User: How does an antibody grip a site where greasy side chains on strands sit beside polar groups and a loop rich in serine and threonine? It has to cover the hydrocarbon without stranding hydrogen-bonding groups away from water. The target is large ribosomal subunit protein bL21 from Planctomycetota, and the binder is an Fv.

Target sequence: MYAIIVDGGRQYKVEPGMELDVDFREIAEGESLTFEKVLAVSGDSGMTLGSPTVSGASVTASVLGTIQDKKIYIQKFRRRKNSKRRTGHRQSHTRVKIEKIAGV

Starting Fv: VH: QITLKESGPTLVKPTQTLTLTCTFSGFSLATSPGSDSWIRQPPGKALEWLASILPFDVKGYNPSLKSRLTVTKDTSKNQVVLTMTNMDPVDTATYYCARVVIEGEYYWGQGTLVTVSS VL: DIQMTQSPSSLSTSVGDRVTITCRASQDIRNELAWYQQKPGKAPKLLIYDATNLKSGVASRFSGSGSGTDFTFTISSLQPEDVATYFCQQGYLGQLTFGQGTKLEIK

Modelled complex:
């Protein structure tokens, strides 16, 4: 069983038990998170497609914590000046464990 | 502005395979979630859904036509392609591509008339 | 396999009249129903989604109601530019099904 979800404009294919890194939000470790934008669910009875979302479907997850990605370089080019300026930036993500696909 | 345009042959002989391409402009298929569909309308008749393709290559087909249909997505060309085998004069219709995005917006191409005759 | 039964198949009425069109689903589709307008030679235009929600930029004389199996589309006061074919579409359980359409004309 799996679902296609959208969160923060990004799309994910998820299964129960899977760990997933989503856009950061202020939510404590151990709390529950629900993804309500479900585009499709594949289960024992076949595939359910949304139009655009599957009405009443949701994916629940538990928060494992906040993680920081590797340093992201923001590079400004002036091609004719050959000037390179790099700005280090860390993005945070919220790591979750997918618990259940419901409502189908 | 998001636009969809159907392209392909307008005249096909019976038994031939039809290939139609929907080209998207104004966004990237690679990064934009949505549902992309092929729908046809025989002259003077109701719309008939053919196929849909979603993110991660998730596909749905009209069960009565499934054996004749293939839908694929080429994100590098920003295109969705429909192939329909063994065309028959009853398949004469206007073929549309359509997209539904998460925000609930629906986009339709202008349609392309495909005539199947000897 | 979900079938949509739309009625009436055609309707001729006067400017200013209230227009009512119905769709019935062969099984419960919750609120997963849309209403479209299609003018000759044009692609369909979405008016109502999720049974009751008016799409942005659509005139307020259009409305939708219902849930489950019985759905109604209403034009509160028919205008000359509303001459078109109207149809419903459901997408529940991953298969799209369209009503056969209602051809709306002005007397």
């Amino acid at each position: 069983m799996y679902a296609i979800i959208v969160d923060g404009g990004r799309q994910y294919k998820v299964e129960p038990g899977m760990e997933l890194d989503v856009d950061f939000r202020e939510i404590a470790e151990g709390e529950s998170l629900t993804f309500e934008k479900v585009l499709a669910v594949s289960g024992d009875s076949g595939m359910t497609l949304g139009s655009p979302t599957v009405s009443g479907a949701s994916v629940t997850a538990s928060v494992l914590g906040t993680i920081q990605d590797k340093k992201i370089y923001i590079q400004k080019f002036r091609r004719r000046k050959n000037s390179k300026r790099r700005t280090g930036h860390r993005q945070s993500h919220t790591r979750v464990k997918i618990e259940k696909i419901a409502g189908v | 502005q998001i636009t969809l345009k159907e392209s392909g042959p307008t005249l096909v002989k019976p038994t031939q395979t039809l290939t139609l391409t929907c080209t998207f402009s104004g966004f990237s298929l690679a990064t934009s979630p949505g549902s992309d569909s092929w729908i046809r309308q025989p002259p003077g008749k109701a719309l008939e859904w053919l196929a849909s393709i979603l993110p991660f290559d998730v596909k749905g087909y009209n069960p009565s036509l499934k054996s004749r249909l293939t839908v694929t997505k080429d994100t590098s060309k920003n295109q969705v392609v429909l192939t329909m085998t063994n065309m028959d004069p009853v398949d004469t219709a206007t073929y549309y591509c359509a997209r539904v995005v998460i925000e609930g917006e629906y986009y339709w191409g202008q349609g392309t008339l495909v005539t199947v005759s000897s | 396999d979900i079938q949509m039964t739309q009625s009436p198949s055609s309707l001729s009425t006067s400017v200013g009249d209230r227009v009512t069109i119905t769709c019935r689903a062969s099984q419960d589709i919750r609120n997963e129903l849309a209403w479209y307008q299609q003018k000759p030679g044009k692609a369909p235009k979405l008016l109502i989604y999720d049974a009751t929600n008016l799409k942005s930029g659509v005139a307020s004389r259009f409305s939708g109601s219902g849930s489950g199996t019985d759905f109604t589309f209403t034009i509160s006061s028919l205008q000359p530019e509303d001459v078109a074919t109207y149809f419903c579409q459901q997408g529940y359980l991953g298969q799209l099904t369209f009503g056969q359409g209602t051809k709306l004309e002005i007397k």

Advisor: We can compare each mutant with the template, meaning the best design so far. The structures are computed, and every effect on binding comes from a calculated assessment of the interface, not from an experiment. Binder residues carry VH or VL, with numbering sequential along each chain rather than by an antibody scheme.

User: What does VH P55W + VL G91S do?

Advisor: It scores far below the template. VH P55 in CDR-H2 rests against target Q11 and L39, while VL G91 in CDR-L3 only grazes target L49 and S51. The mutant cannot be placed reliably. Tryptophan may be too large for the proline's space, but the two edits are not separated.

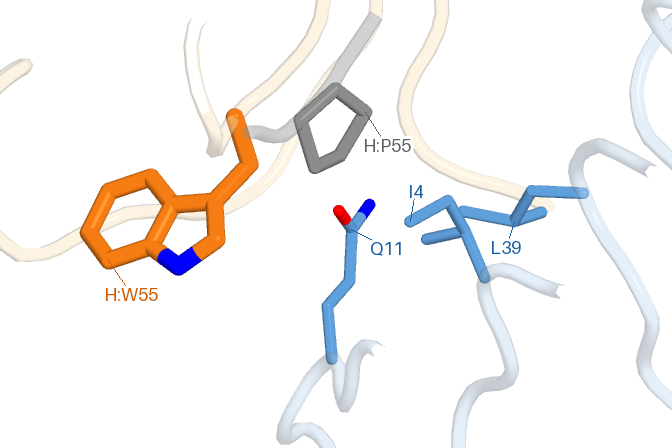
VH P55W near target I4, Q11 and L39, with the old side chain gray, the new one orange and target residues blue. Here and below, any dashes link polar atoms that lie close in one sampled model; the text follows the consensus of the predictions, so the two can differ.

User: And VH P55T + VH V101L?

Advisor: The pair is predicted to be harmless, with no clear gain, so the template stays. Threonine's hydroxyl allows a hydrogen bond to target Q11, but the packing on L39 goes, perhaps an even trade. In CDR-H3, VH L101 skims target P52 just as valine does, and VH I102 picks up target T53.

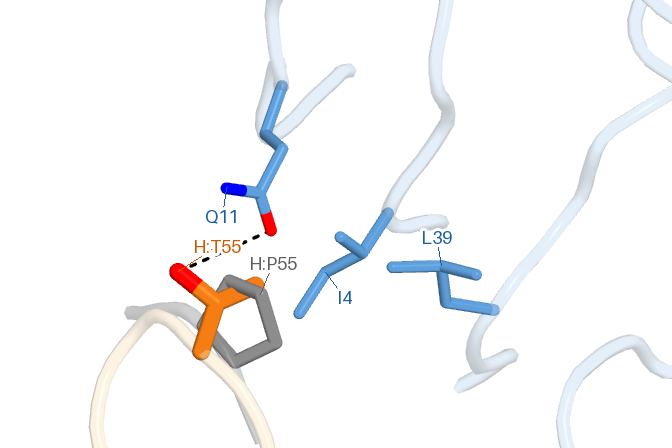
VH P55T beside target I4, Q11 and L39.

User: How does VH I102M fare?

Advisor: The modelled interaction gets weaker. This CDR-H3 isoleucine lies against target V6, K37 and L39, and the methionine mutant has no dependable pose. A branched, less flexible side chain may fit that patch better.

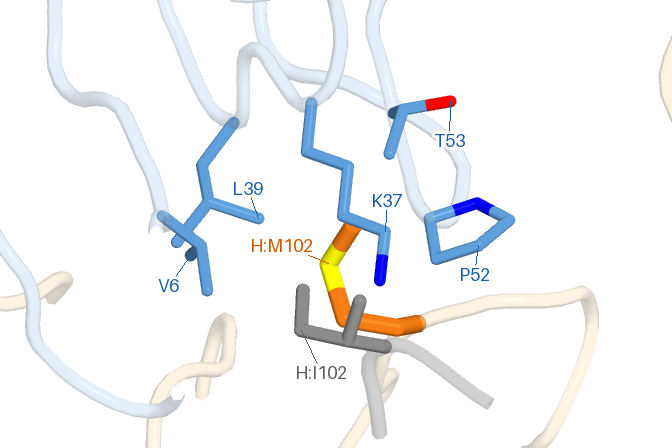
VH I102M among target V6, K37, L39, P52 and T53.

User: What about VH S35L + VH V100A?

Advisor: This mutant scores above the template and replaces it. VH S35 in CDR-H1 has no lasting target contact, whereas leucine reaches target S51 and P52. VH V100 also packs on P52, but alanine only brushes that loop, and VH I102 gains target T53. Leucine plausibly takes over covering the proline ring while alanine makes room, though neither edit can be credited alone.

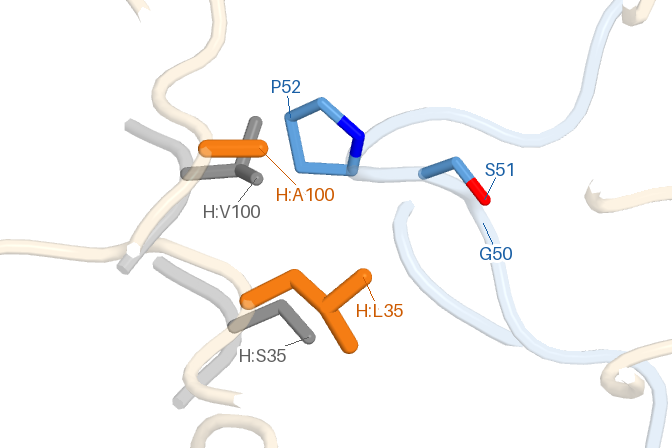
VH S35L + VH V100A beside target G50, S51 and P52.

User: What happens with VH F56W + VL E32N?

Advisor: They are predicted to be very harmful. VH F56 in CDR-H2 spreads across target I4, Q11, Y12 and K13. VL E32 in CDR-L1 leans on target S55 and hydrogen-bonds to its backbone. No trustworthy pose emerges, so the larger ring, the shorter neutral side chain, or both could be responsible.

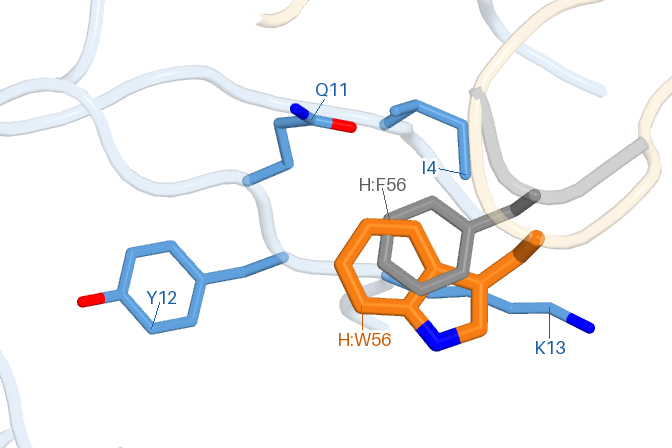
VH F56W against target I4, Q11, Y12 and K13.

User: And VH L35I + VL G94S?

Advisor: That scores below the template. Isoleucine, which branches closer to the backbone, keeps target P52 but exchanges S51 for G50. In CDR-L3, VL G94 just grazes target L49, while serine packs on target M47 and hydrogen-bonds to its backbone. VH P55 and VH V58 also gain target I4 and Y2, respectively. These added contacts do not explain the decline.

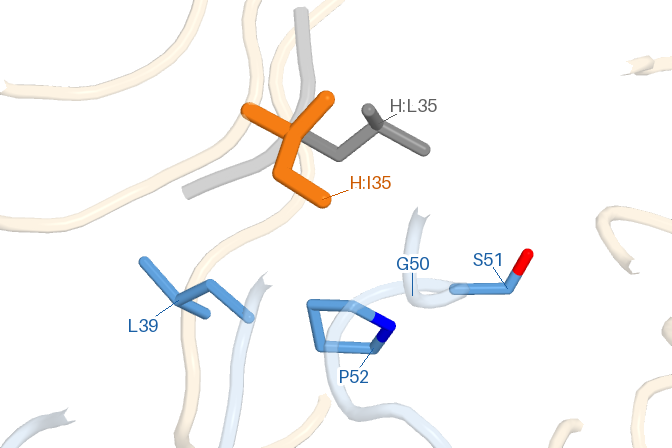
VH L35I near target L39, G50, S51 and P52.

User: What comes of VH F56P + VH A100R?

Advisor: The modelled interaction gets much weaker, and the pose becomes uncertain. Proline removes the aromatic ring that covers target I4 and Q11 through K13, and it restricts the backbone. Arginine puts a long, charged side chain where alanine lightly meets target S51 and P52. Either change could disrupt the fit.

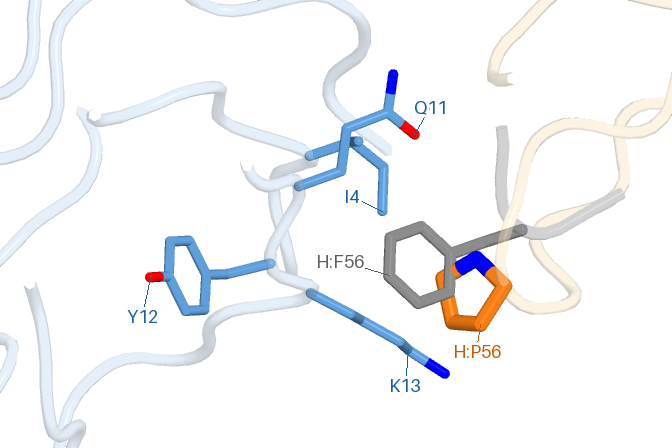
VH F56P against target I4, Q11, Y12 and K13.

User: How about VH L54N + VH K59I?

Advisor: This CDR-H2 pair scores far below the template. VH L54 nestles against target L39 and L49, whereas VH K59 hardly reaches L49. The mutant has no reliable placement. A polar amide between those leucines is a likely cost, since it gives up water without an obvious bonding partner, but VH K59I may contribute.

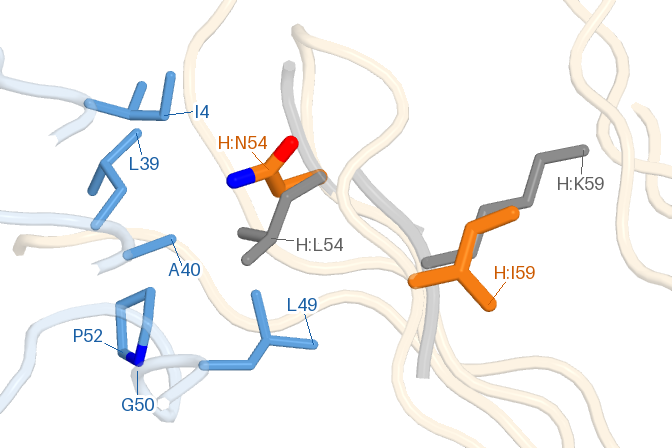
VH L54N + VH K59I near target I4, L39, A40, L49, G50 and P52.

User: And VH P33L + VH L54N?

Advisor: This combination is also predicted to be very harmful, with no credible pose. VH P33 in CDR-H1 normally sits on target V6 and Q11. Both mutants containing VH L54N fall steeply, which suggests that target L39 and L49 prefer a nonpolar neighbour, although that edit is not isolated.

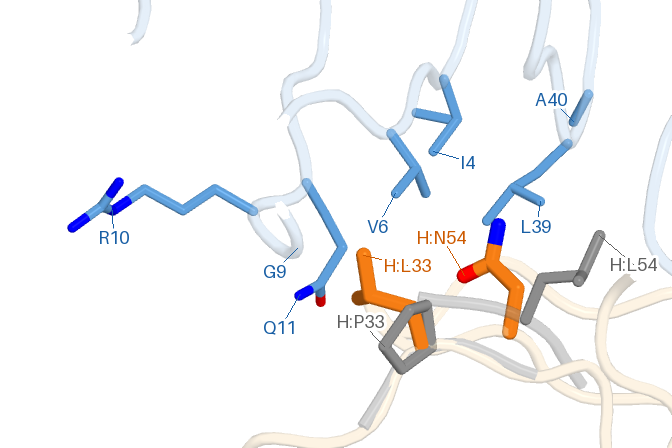
VH P33L + VH L54N laid onto the template's pose, near target I4, V6, G9, R10, Q11, L39 and A40.

User: What does VH V101D + VH G104K do?

Advisor: The modelled interaction gets stronger, and both CDR-H3 edits enter the template. Aspartate, like valine, only skims target P52, and neither glycine nor lysine at VH 104 holds a steady contact. The shifts occur elsewhere: VH L54 trades target L39 for P52, VH I102 leaves target K37 and L39 and gains P52, and VH V58 gains target A40. The new charges may reshape the loop, but their own target contacts do not explain the gain.

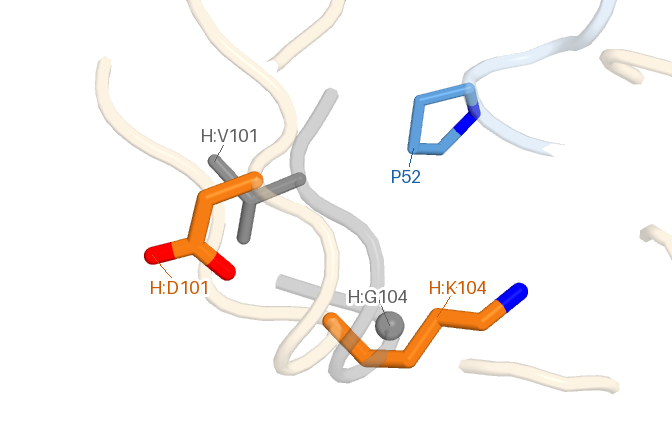
VH V101D + VH G104K near target P52.

User: What about VH P33L by itself?

Advisor: It scores below the template. Leucine touches target V6 and Q11 just as proline does, but a hydrogen bond that this template makes from the VL G94 backbone to target S51 disappears. Proline's rigid ring may help set how the whole Fv sits.

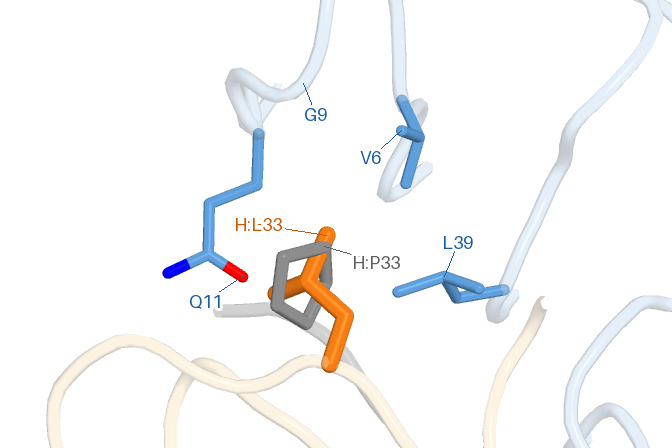
VH P33L beside target V6, G9, Q11 and L39.

User: And VH G34Y?

Advisor: That edit is predicted to be harmful. The CDR-H1 glycine brushes target P52, yet tyrosine finds no stable contact. VH L54 moves from target P52 back to L39, and VH V58 loses target A40 and L49. The ring seems to disturb nearby packing while supplying none of its own.

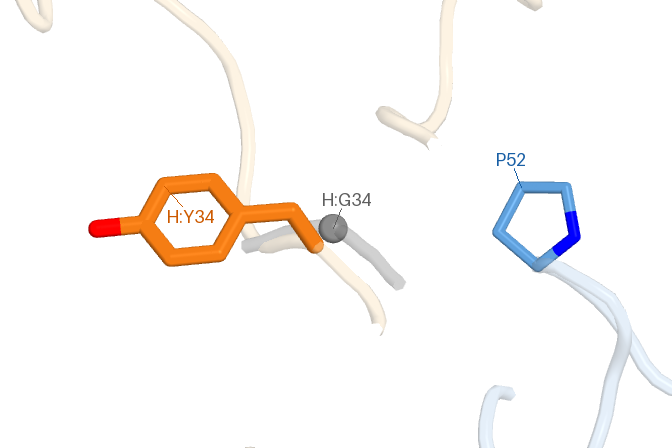
VH G34Y near target P52.

User: How does VL G94E compare?

Advisor: It scores far below the template. The glycine backbone hydrogen-bonds to the backbone of target L49 and to S51. With glutamate, it bonds to the backbone of target M47 instead. VH L54 also loses target P52, and VH V58 loses target A40 and L49. Serine likewise engages M47, so a side chain here may shift how CDR-L3 lines up with the strand.

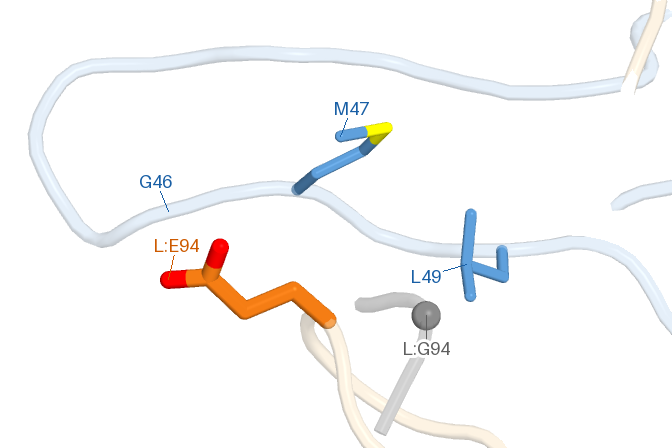
VL G94E, with the old binder laid onto the new pose, near target G46, M47 and L49.

User: What about VH V58T + VH A100L?

Advisor: The modelled interaction gets weaker. VH V58 in CDR-H2 contacts target I4, A40, M47 and L49, while the similarly shaped but polar threonine keeps only M47. VH L100 packs on target S51 and P52, and VH K104 reaches P52, but VH L54 and VH I102 lose that proline, and VL G94 loses its bond to S51. A hydroxyl in a greasy patch and crowding at the loop are both plausible causes.

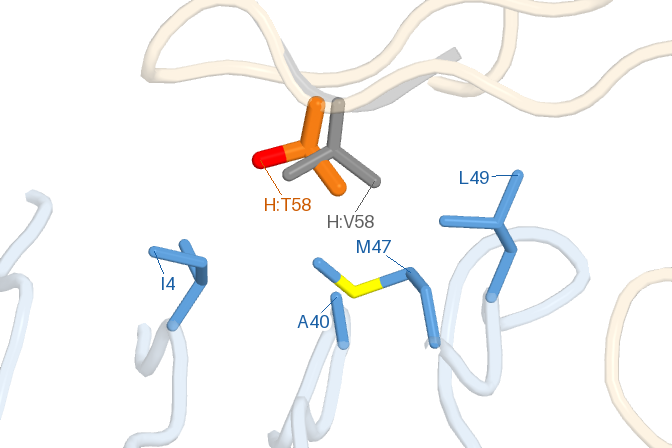
VH V58T among target I4, A40, M47 and L49.

User: And VL G91Y?

Advisor: It is predicted to be helpful and joins the template. Glycine's backbone hydrogen bond to target S51 survives, and tyrosine adds packing against the same residue. The gain belongs to this single edit, probably because it covers more surface while preserving the polar contact.

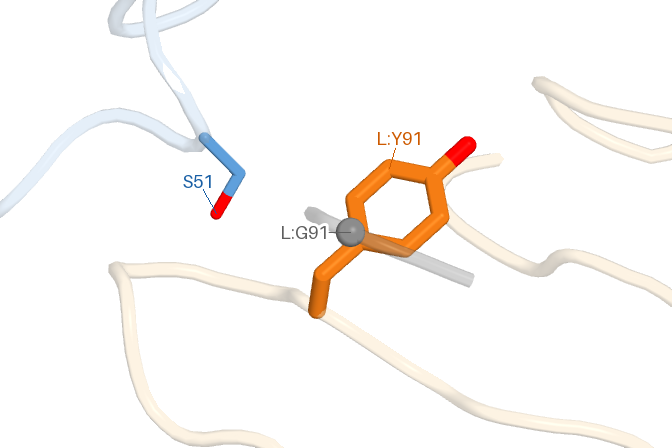
VL G91Y beside target S51.

User: What does VL R30K do?

Advisor: It scores about level with the template, which is kept. The CDR-L1 arginine hydrogen-bonds to the backbone of target S55, whereas lysine retains the charge but makes no persistent contact. That bond appears to contribute little.

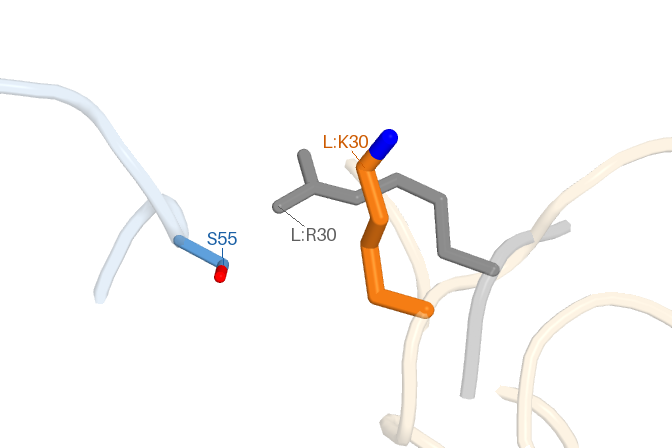
VL R30K near target S55.

User: And VH L54M + VL L93T?

Advisor: This mutant scores below the template. VH L54 spans target L49 and P52, but methionine settles on L39 and L49, and VH V58 loses target A40. In CDR-L3, threonine keeps leucine's contact with target T48. Giving up P52 may matter, though the smaller, more polar VL side chain could also carry a cost.

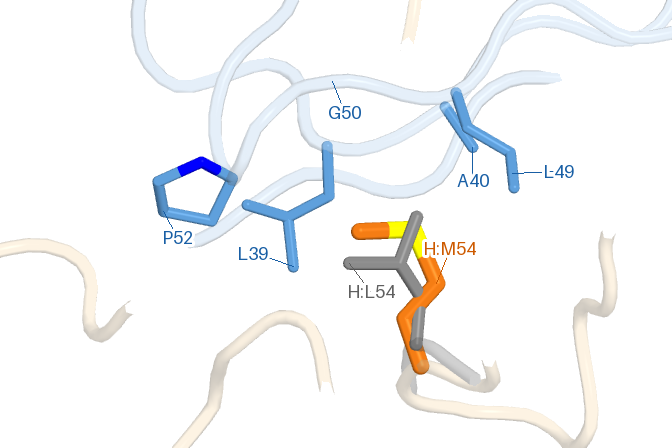
VH L54M near target L39, A40, L49, G50 and P52.

User: Which design ranks highest overall?

Advisor: The one carrying VH S35L + VH V100A + VH V101D + VH G104K + VL G91Y. It scores far above the start, and its interface is predicted with confidence.

Its sequence: VH: QITLKESGPTLVKPTQTLTLTCTFSGFSLATSPGLDSWIRQPPGKALEWLASILPFDVKGYNPSLKSRLTVTKDTSKNQVVLTMTNMDPVDTATYYCARADIEKEYYWGQGTLVTVSS VL: DIQMTQSPSSLSTSVGDRVTITCRASQDIRNELAWYQQKPGKAPKLLIYDATNLKSGVASRFSGSGSGTDFTFTISSLQPEDVATYFCQQYYLGQLTFGQGTKLEIK

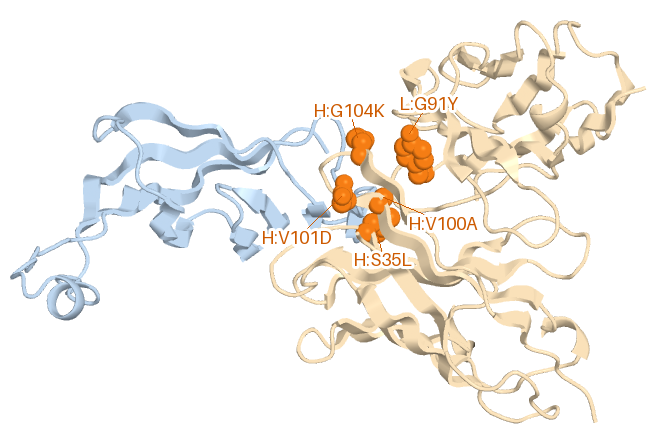
The whole final complex, with the target pale blue, the binder pale orange and side chains that differ from the start as orange spheres.

User: What does this target want from a binder?

Advisor: The predictions favor closely fitted nonpolar side chains over the strands. VH F56 lays an aromatic ring across target I4 and Q11 through K13. The compact VH P33 and VH P55 flank target Q11, and VH V58 covers target A40, M47 and L49.

At the loop, they favor surrounding target P52 with branched hydrocarbon from VH L35, VH L54 and VH I102. Small VH A100 is supported only together with VH L35, and the charged VH D101 and VH K104 only as a pair. VL Y91 supplies both packing and a backbone hydrogen bond at target S51, VL L93 covers target T48, and VL G94 pairs with the backbone of target L49. VL 30 accepts lysine, and VH 55 accepts threonine alongside VH V101L.

The predictions argue against tyrosine at VH 34, glutamate at VL 94, leucine at VH 33 and methionine at VH 102. With less certainty, because those edits come in pairs, they also favor keeping polar groups out of VH 54 and VH 58, keeping bulk out of VH 55 and VH 100, and leaving phenylalanine at VH 56.